Fitting a minibinder to the strands of a Bacteroidales peptidase domain

An exposed beta strand poses a double chemical problem: its backbone needs hydrogen-bond partners at the correct spacing, while the nonpolar side chains around it need shelter from water. Here such a surface, bordered by charged residues, belonged to a peptidase S24/S26A/S26B/S26C domain-containing protein from Bacteroidales. All structures and outcomes were computed, with no experimental measurement.

Target sequence: MQCCCYLRFVTIRAGGRSMINRNVPERSINDRDIVGCRIVTSRSHVCWGEVYALATYDGIMIKKIEESDKEGCIKCIPFNNEEGFNPYDVPVNEIYDWALVVGVVSVKAWI

Starting binder, 72 residues: QRVYSFKELIKEFEKIRKALQRKKEGSFSLVFPDRETKTKIRISFRYNENITIEDIVEFMKEILRILEEELQ

In the starting model, the binder's second strand paired with the target strand running from V104 to W110, and its second helix covered a patch around target F9 and V105. A script chose the substitutions, all in the binder. Each mutant was made from, and compared with, the best design so far, called the incumbent.

Once I43Y+N50T+D55M+F59R was made, the predicted interaction was severely undermined. No reliable pose emerged, so only the old contacts offered clues. Binder F59 had rested on target F9, G36 and V102 through V105, and binder D55 had formed a salt bridge with target R38. Putting a charge into that nonpolar patch while removing an ion pair was plausibly costly, though no single substitution could be blamed.

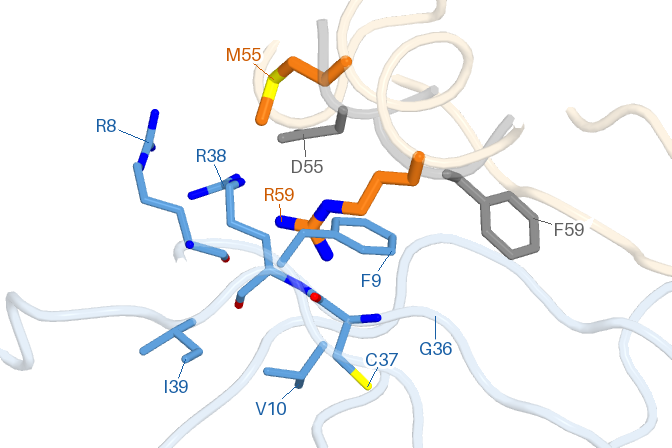
F59R and D55M laid onto the earlier pose near target F9, G36 and R38, with old side chains gray, new ones orange and target residues blue. Here and below, any dashes link polar atoms that lie close in one sampled model; the text goes by what most predictions agree on, which may be fewer bonds.

K40L+I51M+E58K+I63V left the design a stronger predicted binder, and it became the incumbent. The strand pairing slid by two residues: binder position 40 traded target K108 for W110, binder R42 moved from target S106 to K108, and binder S44 from target V104 to S106. The new L40 also lay against the tryptophan, a reasonable partner for leucine. Binder M51, K58 and V63 kept their predecessors' contacts with target V102, F9 and V105, respectively. The new register may have mattered more than any one side chain.

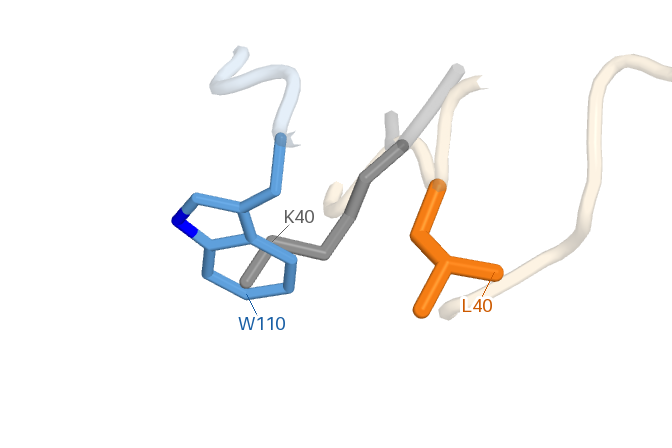
K40L beside target W110, with the old binder laid onto the new pose.

Judged against the incumbent, the S44Y+N50R+E62Y+E70W mutant's predicted hold was far looser. Binder R50 gained a salt bridge with target E50, Y62 reached target I34, and Y44 kept its backbone pairing. However, W70 exchanged a salt bridge with target R13 for contact with target V107, and binder I66 left target I34. The bulkier side chains may have disturbed the seating of the helix.

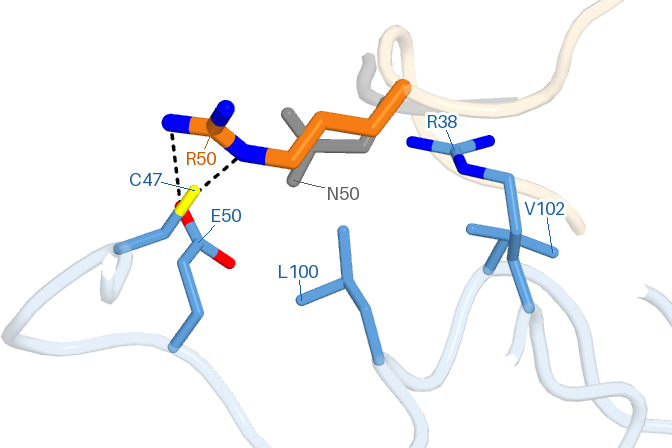
N50R among target R38, C47, E50 and L100.

Upon F59Q, the complex was predicted to form less readily. In the binder's helix, the glutamine hydrogen-bonded to the backbone of target I34 and G103 and still touched target F9 and V105, but it gave up the ring's contacts with target T11, V35, G36 and V104. Since this substitution came alone, it suggested that broad nonpolar coverage was worth more here than added hydrogen bonds.

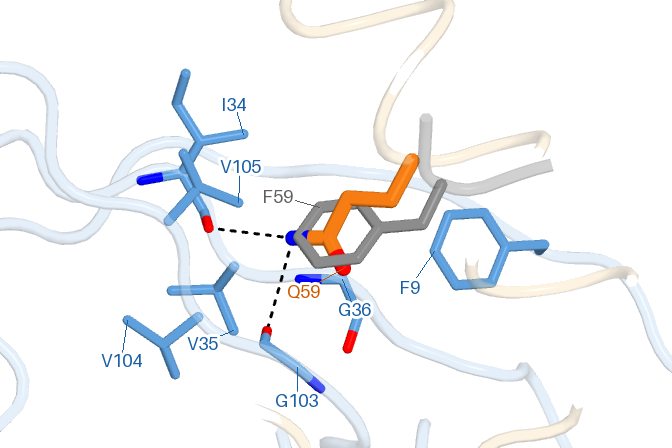
F59Q near target F9, I34, G103 and V105.

Edited by R46L+D55K+K58F+E70W, the design was expected to bind much less strongly. The modelling could not place it with confidence. Binder R46 had hydrogen-bonded to the backbone of target E26 and S28, which a leucine side chain cannot do. The mutant also removed the acidic partners of target R38 and R13, and put a lysine where R38 could repel it. Any of these might have contributed.

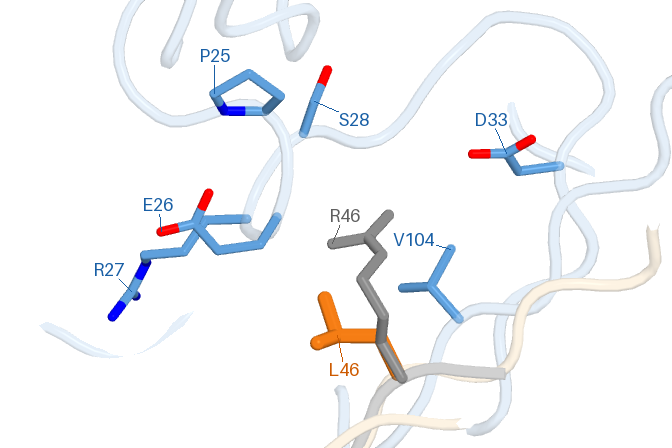
R46L near target E26, R27, S28 and V104.

For L40V+R42V+N48M+F59I, the result was a loss in predicted binding relative to the incumbent. The backbone pairing survived, but binder V40 no longer lay against target W110, and M48 lacked the asparagine's hydrogen bond to the backbone of target V101. Binder I59 reached only target F9, T11 and V105. That smaller footprint echoed the glutamine result, although the other substitutions may have shared the cost.

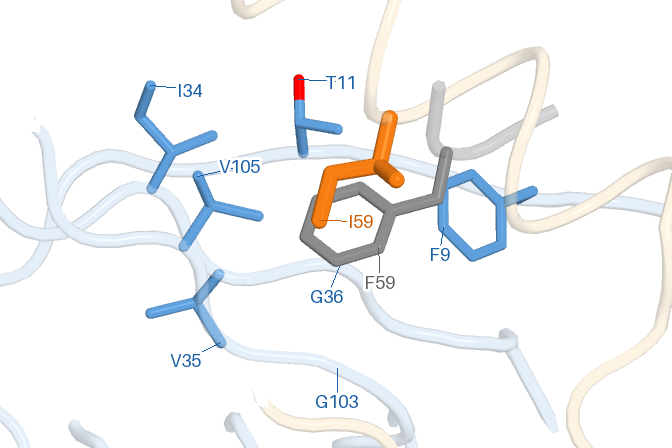
F59I near target F9, T11, G36 and V105.

With L40H in place, the predicted interaction was preserved at about the incumbent's level, and leucine was retained. The histidine kept both the backbone hydrogen bond and the packing with target W110. A flat imidazole can rest against an indole ring, so this strand position apparently did not require a purely hydrocarbon side chain.

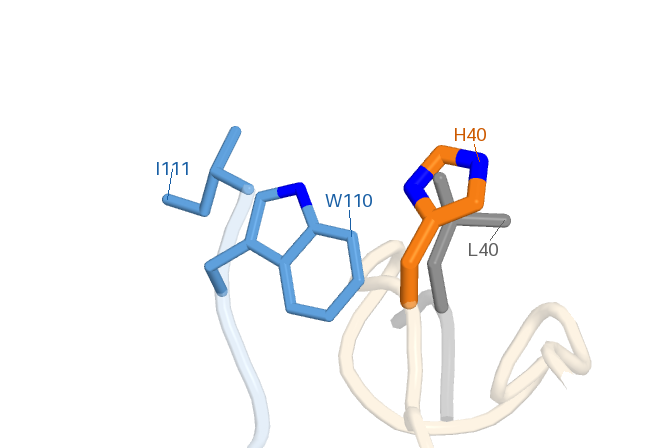
L40H beside target W110 and I111.

R42L left the design an about equally good predicted binder, and it was not carried forward. The leucine kept the backbone bond to target K108 but lost the arginine's contact with target W110, while binder V63 gained contact with target I34. This strand position seemed to contribute mainly through its backbone.

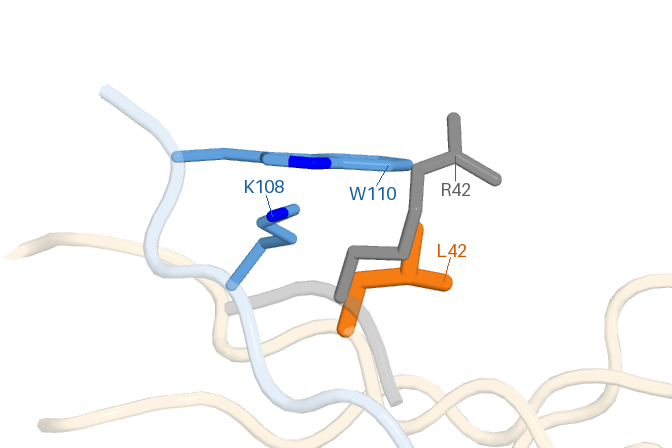
R42L near target K108 and W110.

Compared with the incumbent, the L40F+R42K+N48G+F59Y mutant had a far looser predicted hold. No dependable complex was obtained. Tyrosine might have forced a hydroxyl into the patch that binder F59 filled, and glycine removed the side chain that had bonded to the backbone of target V101. Without a pose, and with several substitutions together, these remained guesses.

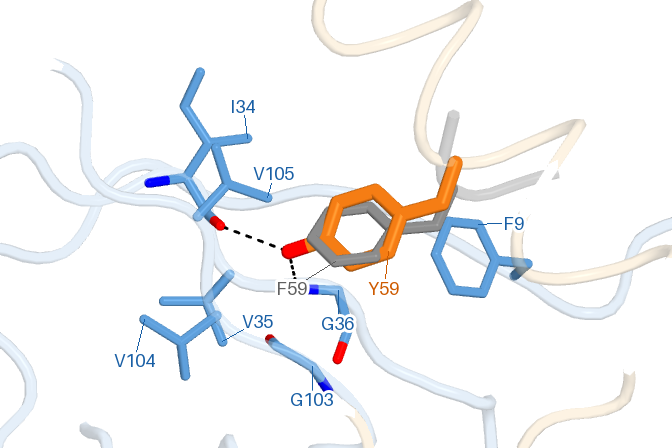
F59Y near target F9, G36, G103 and V105.

After F45L, the complex was predicted to form more readily, and this mutant became the incumbent. Leucine touched target V105 as phenylalanine had, while neighboring binder R46 gained a hydrogen bond to the backbone of target R27, and binder F59 lost contact with target V35. The smaller side chain may have let the strand settle more comfortably.

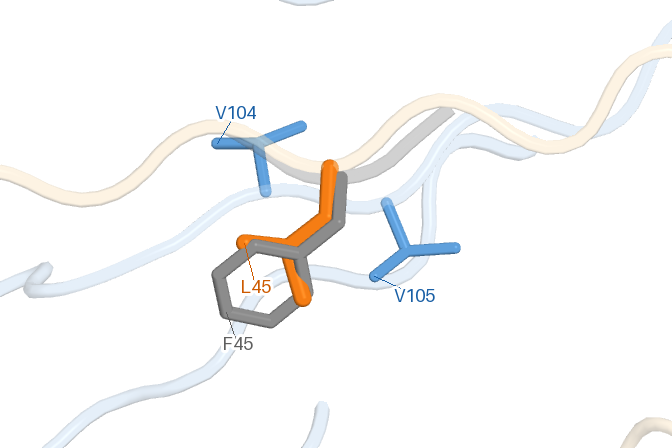
F45L beside target V104 and V105.

When edited by T39V+L40E+S44Q+V63T, the design was expected to bind far less strongly. Binder V39 moved from target W110 to I111, and E40 kept its backbone bond but no longer lay against the tryptophan. Binder T63 brought a hydroxyl to nonpolar target V105, and Q44 remained paired with target S106. Uncovering the indole and adding polarity beside the valine were plausible costs, but neither was tested alone.

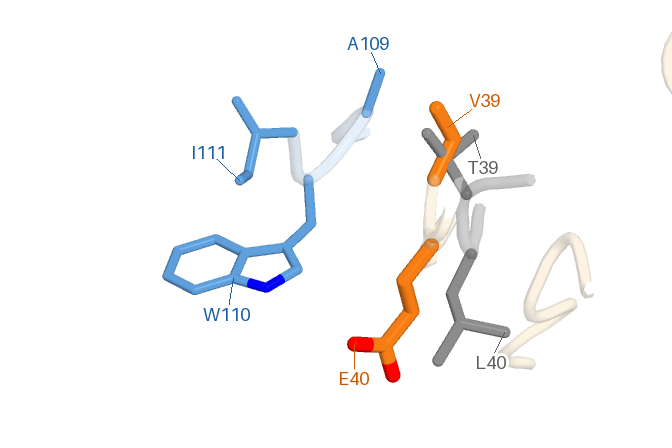
L40E and T39V near target A109, W110 and I111.

For I41M, predicted binding showed a large loss relative to the incumbent. The isoleucine had only grazed target V107, K108 and A109, whereas methionine made real contact with A109. Elsewhere, binder R46 let go of target R27 and binder D55 of target V102. The local contacts did not explain so large a drop; perhaps the beta-branched isoleucine had supported the binder's own strand.

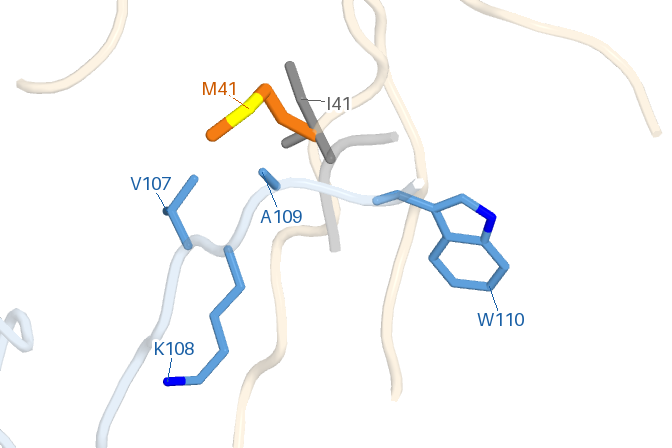
I41M near target V107, K108 and A109.

Once S44P was introduced, the predicted interaction was badly undermined. Proline kept a backbone bond with target S106, but farther along the strand binder L40 and R42 lost theirs with target W110 and K108. Proline has no amide hydrogen and restricts backbone geometry, so it probably distorted the strand and opened that end of the pairing.

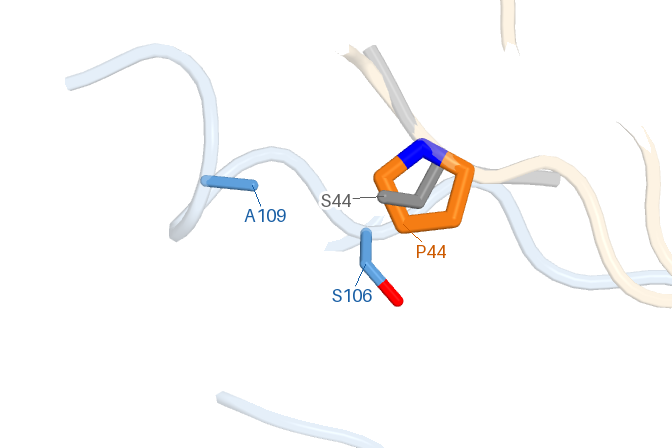
S44P near target S106 and A109.

R17L+Q21E+K23E+T39K left the design a weaker predicted binder. Binder positions 17, 21 and 23 had no lasting target contact before or after, and K39 kept target W110 while adding I111. Binder I43 lost target V107, and binder D55 lost its packing against target F9 and R38. The effect may have been indirect, and the contacts did not identify its source.

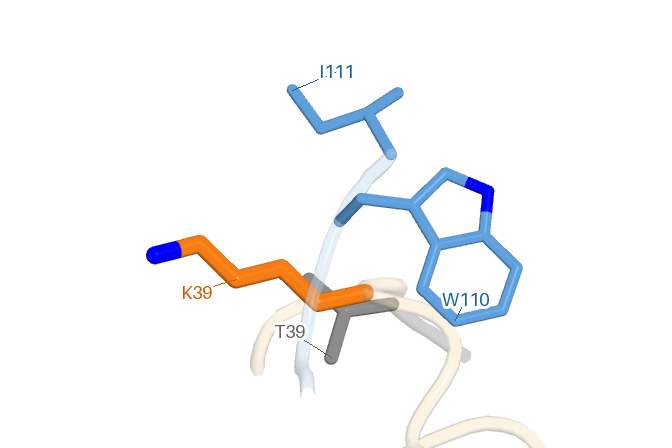
T39K beside target W110 and I111.

Set against the incumbent, the I53K mutant's predicted hold was firmer, and it became the new incumbent. Neither residue at this position in the binder's second helix made sustained contact with the target, so the interface offered no explanation. Lysine suits helices and water better than isoleucine does, which may have helped the binder's own fold.

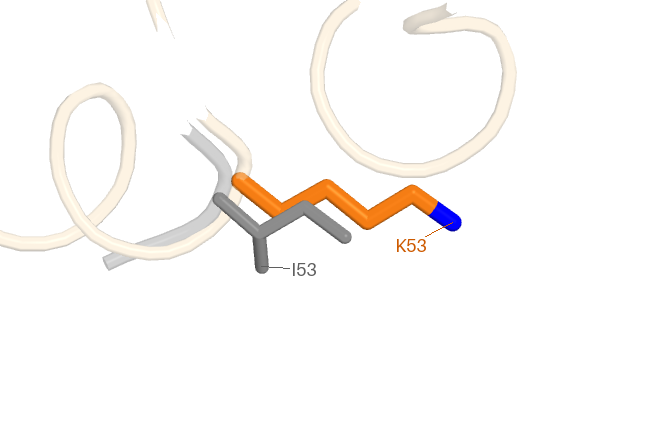
I53K, with no target residue close enough to be drawn.

Upon Y47H+M51F+I66N+E70D, the complex was predicted to form much less readily. Each substituted position kept its partners: binder H47 skimmed target V102 and G103, F51 touched target V102, N66 touched target I34, and D70 paired with target R13. However, binder N50 lost its hydrogen bond to target E50, and binder R42 and R46 lost packing contacts. A polar asparagine against I34 may have been a poor match, though its share was unknown.

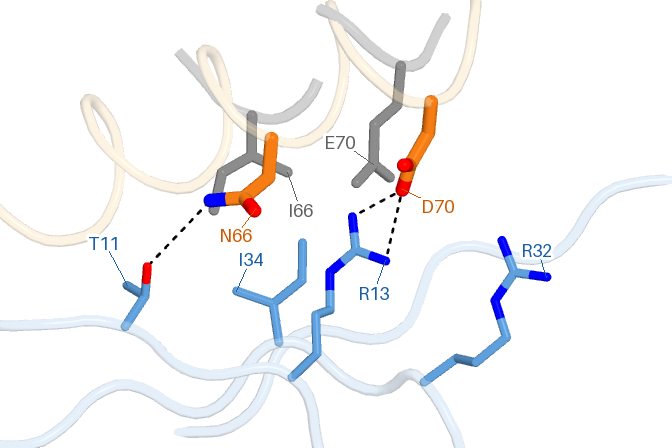
I66N and E70D near target T11, R13 and I34.

Edited by L20H, the design was expected to bind much less strongly. This binder loop position had no regular target contact with either side chain, yet binder N50 lost its hydrogen bond to target E50, and binder R46 stopped resting on target R27 and paired with target D33. The leucine may have helped hold the binder's shape, but the contacts alone could not establish that.

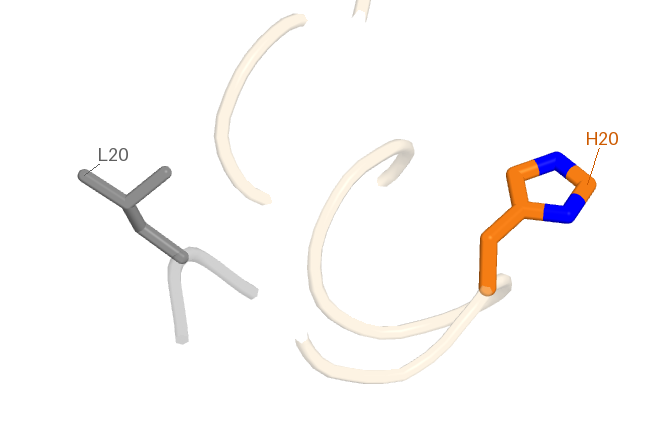
L20H with the old binder laid onto the new pose and no target residue close enough to be drawn.

The best design overall carried K40L+F45L+I51M+I53K+E58K+I63V. It had a confidently modelled interface and was predicted to bind far better than the start.

Final sequence: QRVYSFKELIKEFEKIRKALQRKKEGSFSLVFPDRETKTLIRISLRYNENMTKEDIVKFMKEVLRILEEELQ

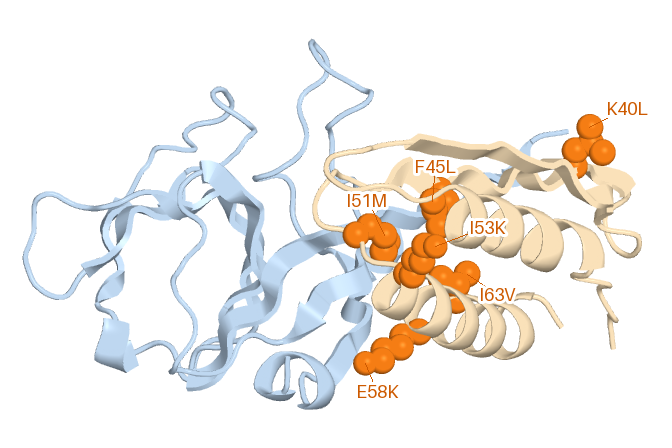
The whole final complex, with the target pale blue, the binder pale orange and side chains that differ from the start as orange spheres.

The predictions favored an unbroken strand, with binder positions 40, 42, 44, 46 and 48 paired to target W110, K108, S106, V104 and V102. Binder position 40 accepted leucine or histidine against the tryptophan, and 42 accepted arginine or leucine. Isoleucine was preferred to methionine at 41, and leucine to phenylalanine at 45. On the helix, they favored binder F59 spread across the patch around target F9 and V105, with nonpolar V63 and I66 nearby.

Around that core, the best model used binder D55 and E70 against target R38 and R13, and binder R46, N48 and N50 for hydrogen bonds, although none of these was tested alone. Away from the interface, the predictions favored binder L20 and K53. They argued against proline in the paired strand, against replacing F59 with a polar side chain, and against assuming that an extra contact would mean tighter binding.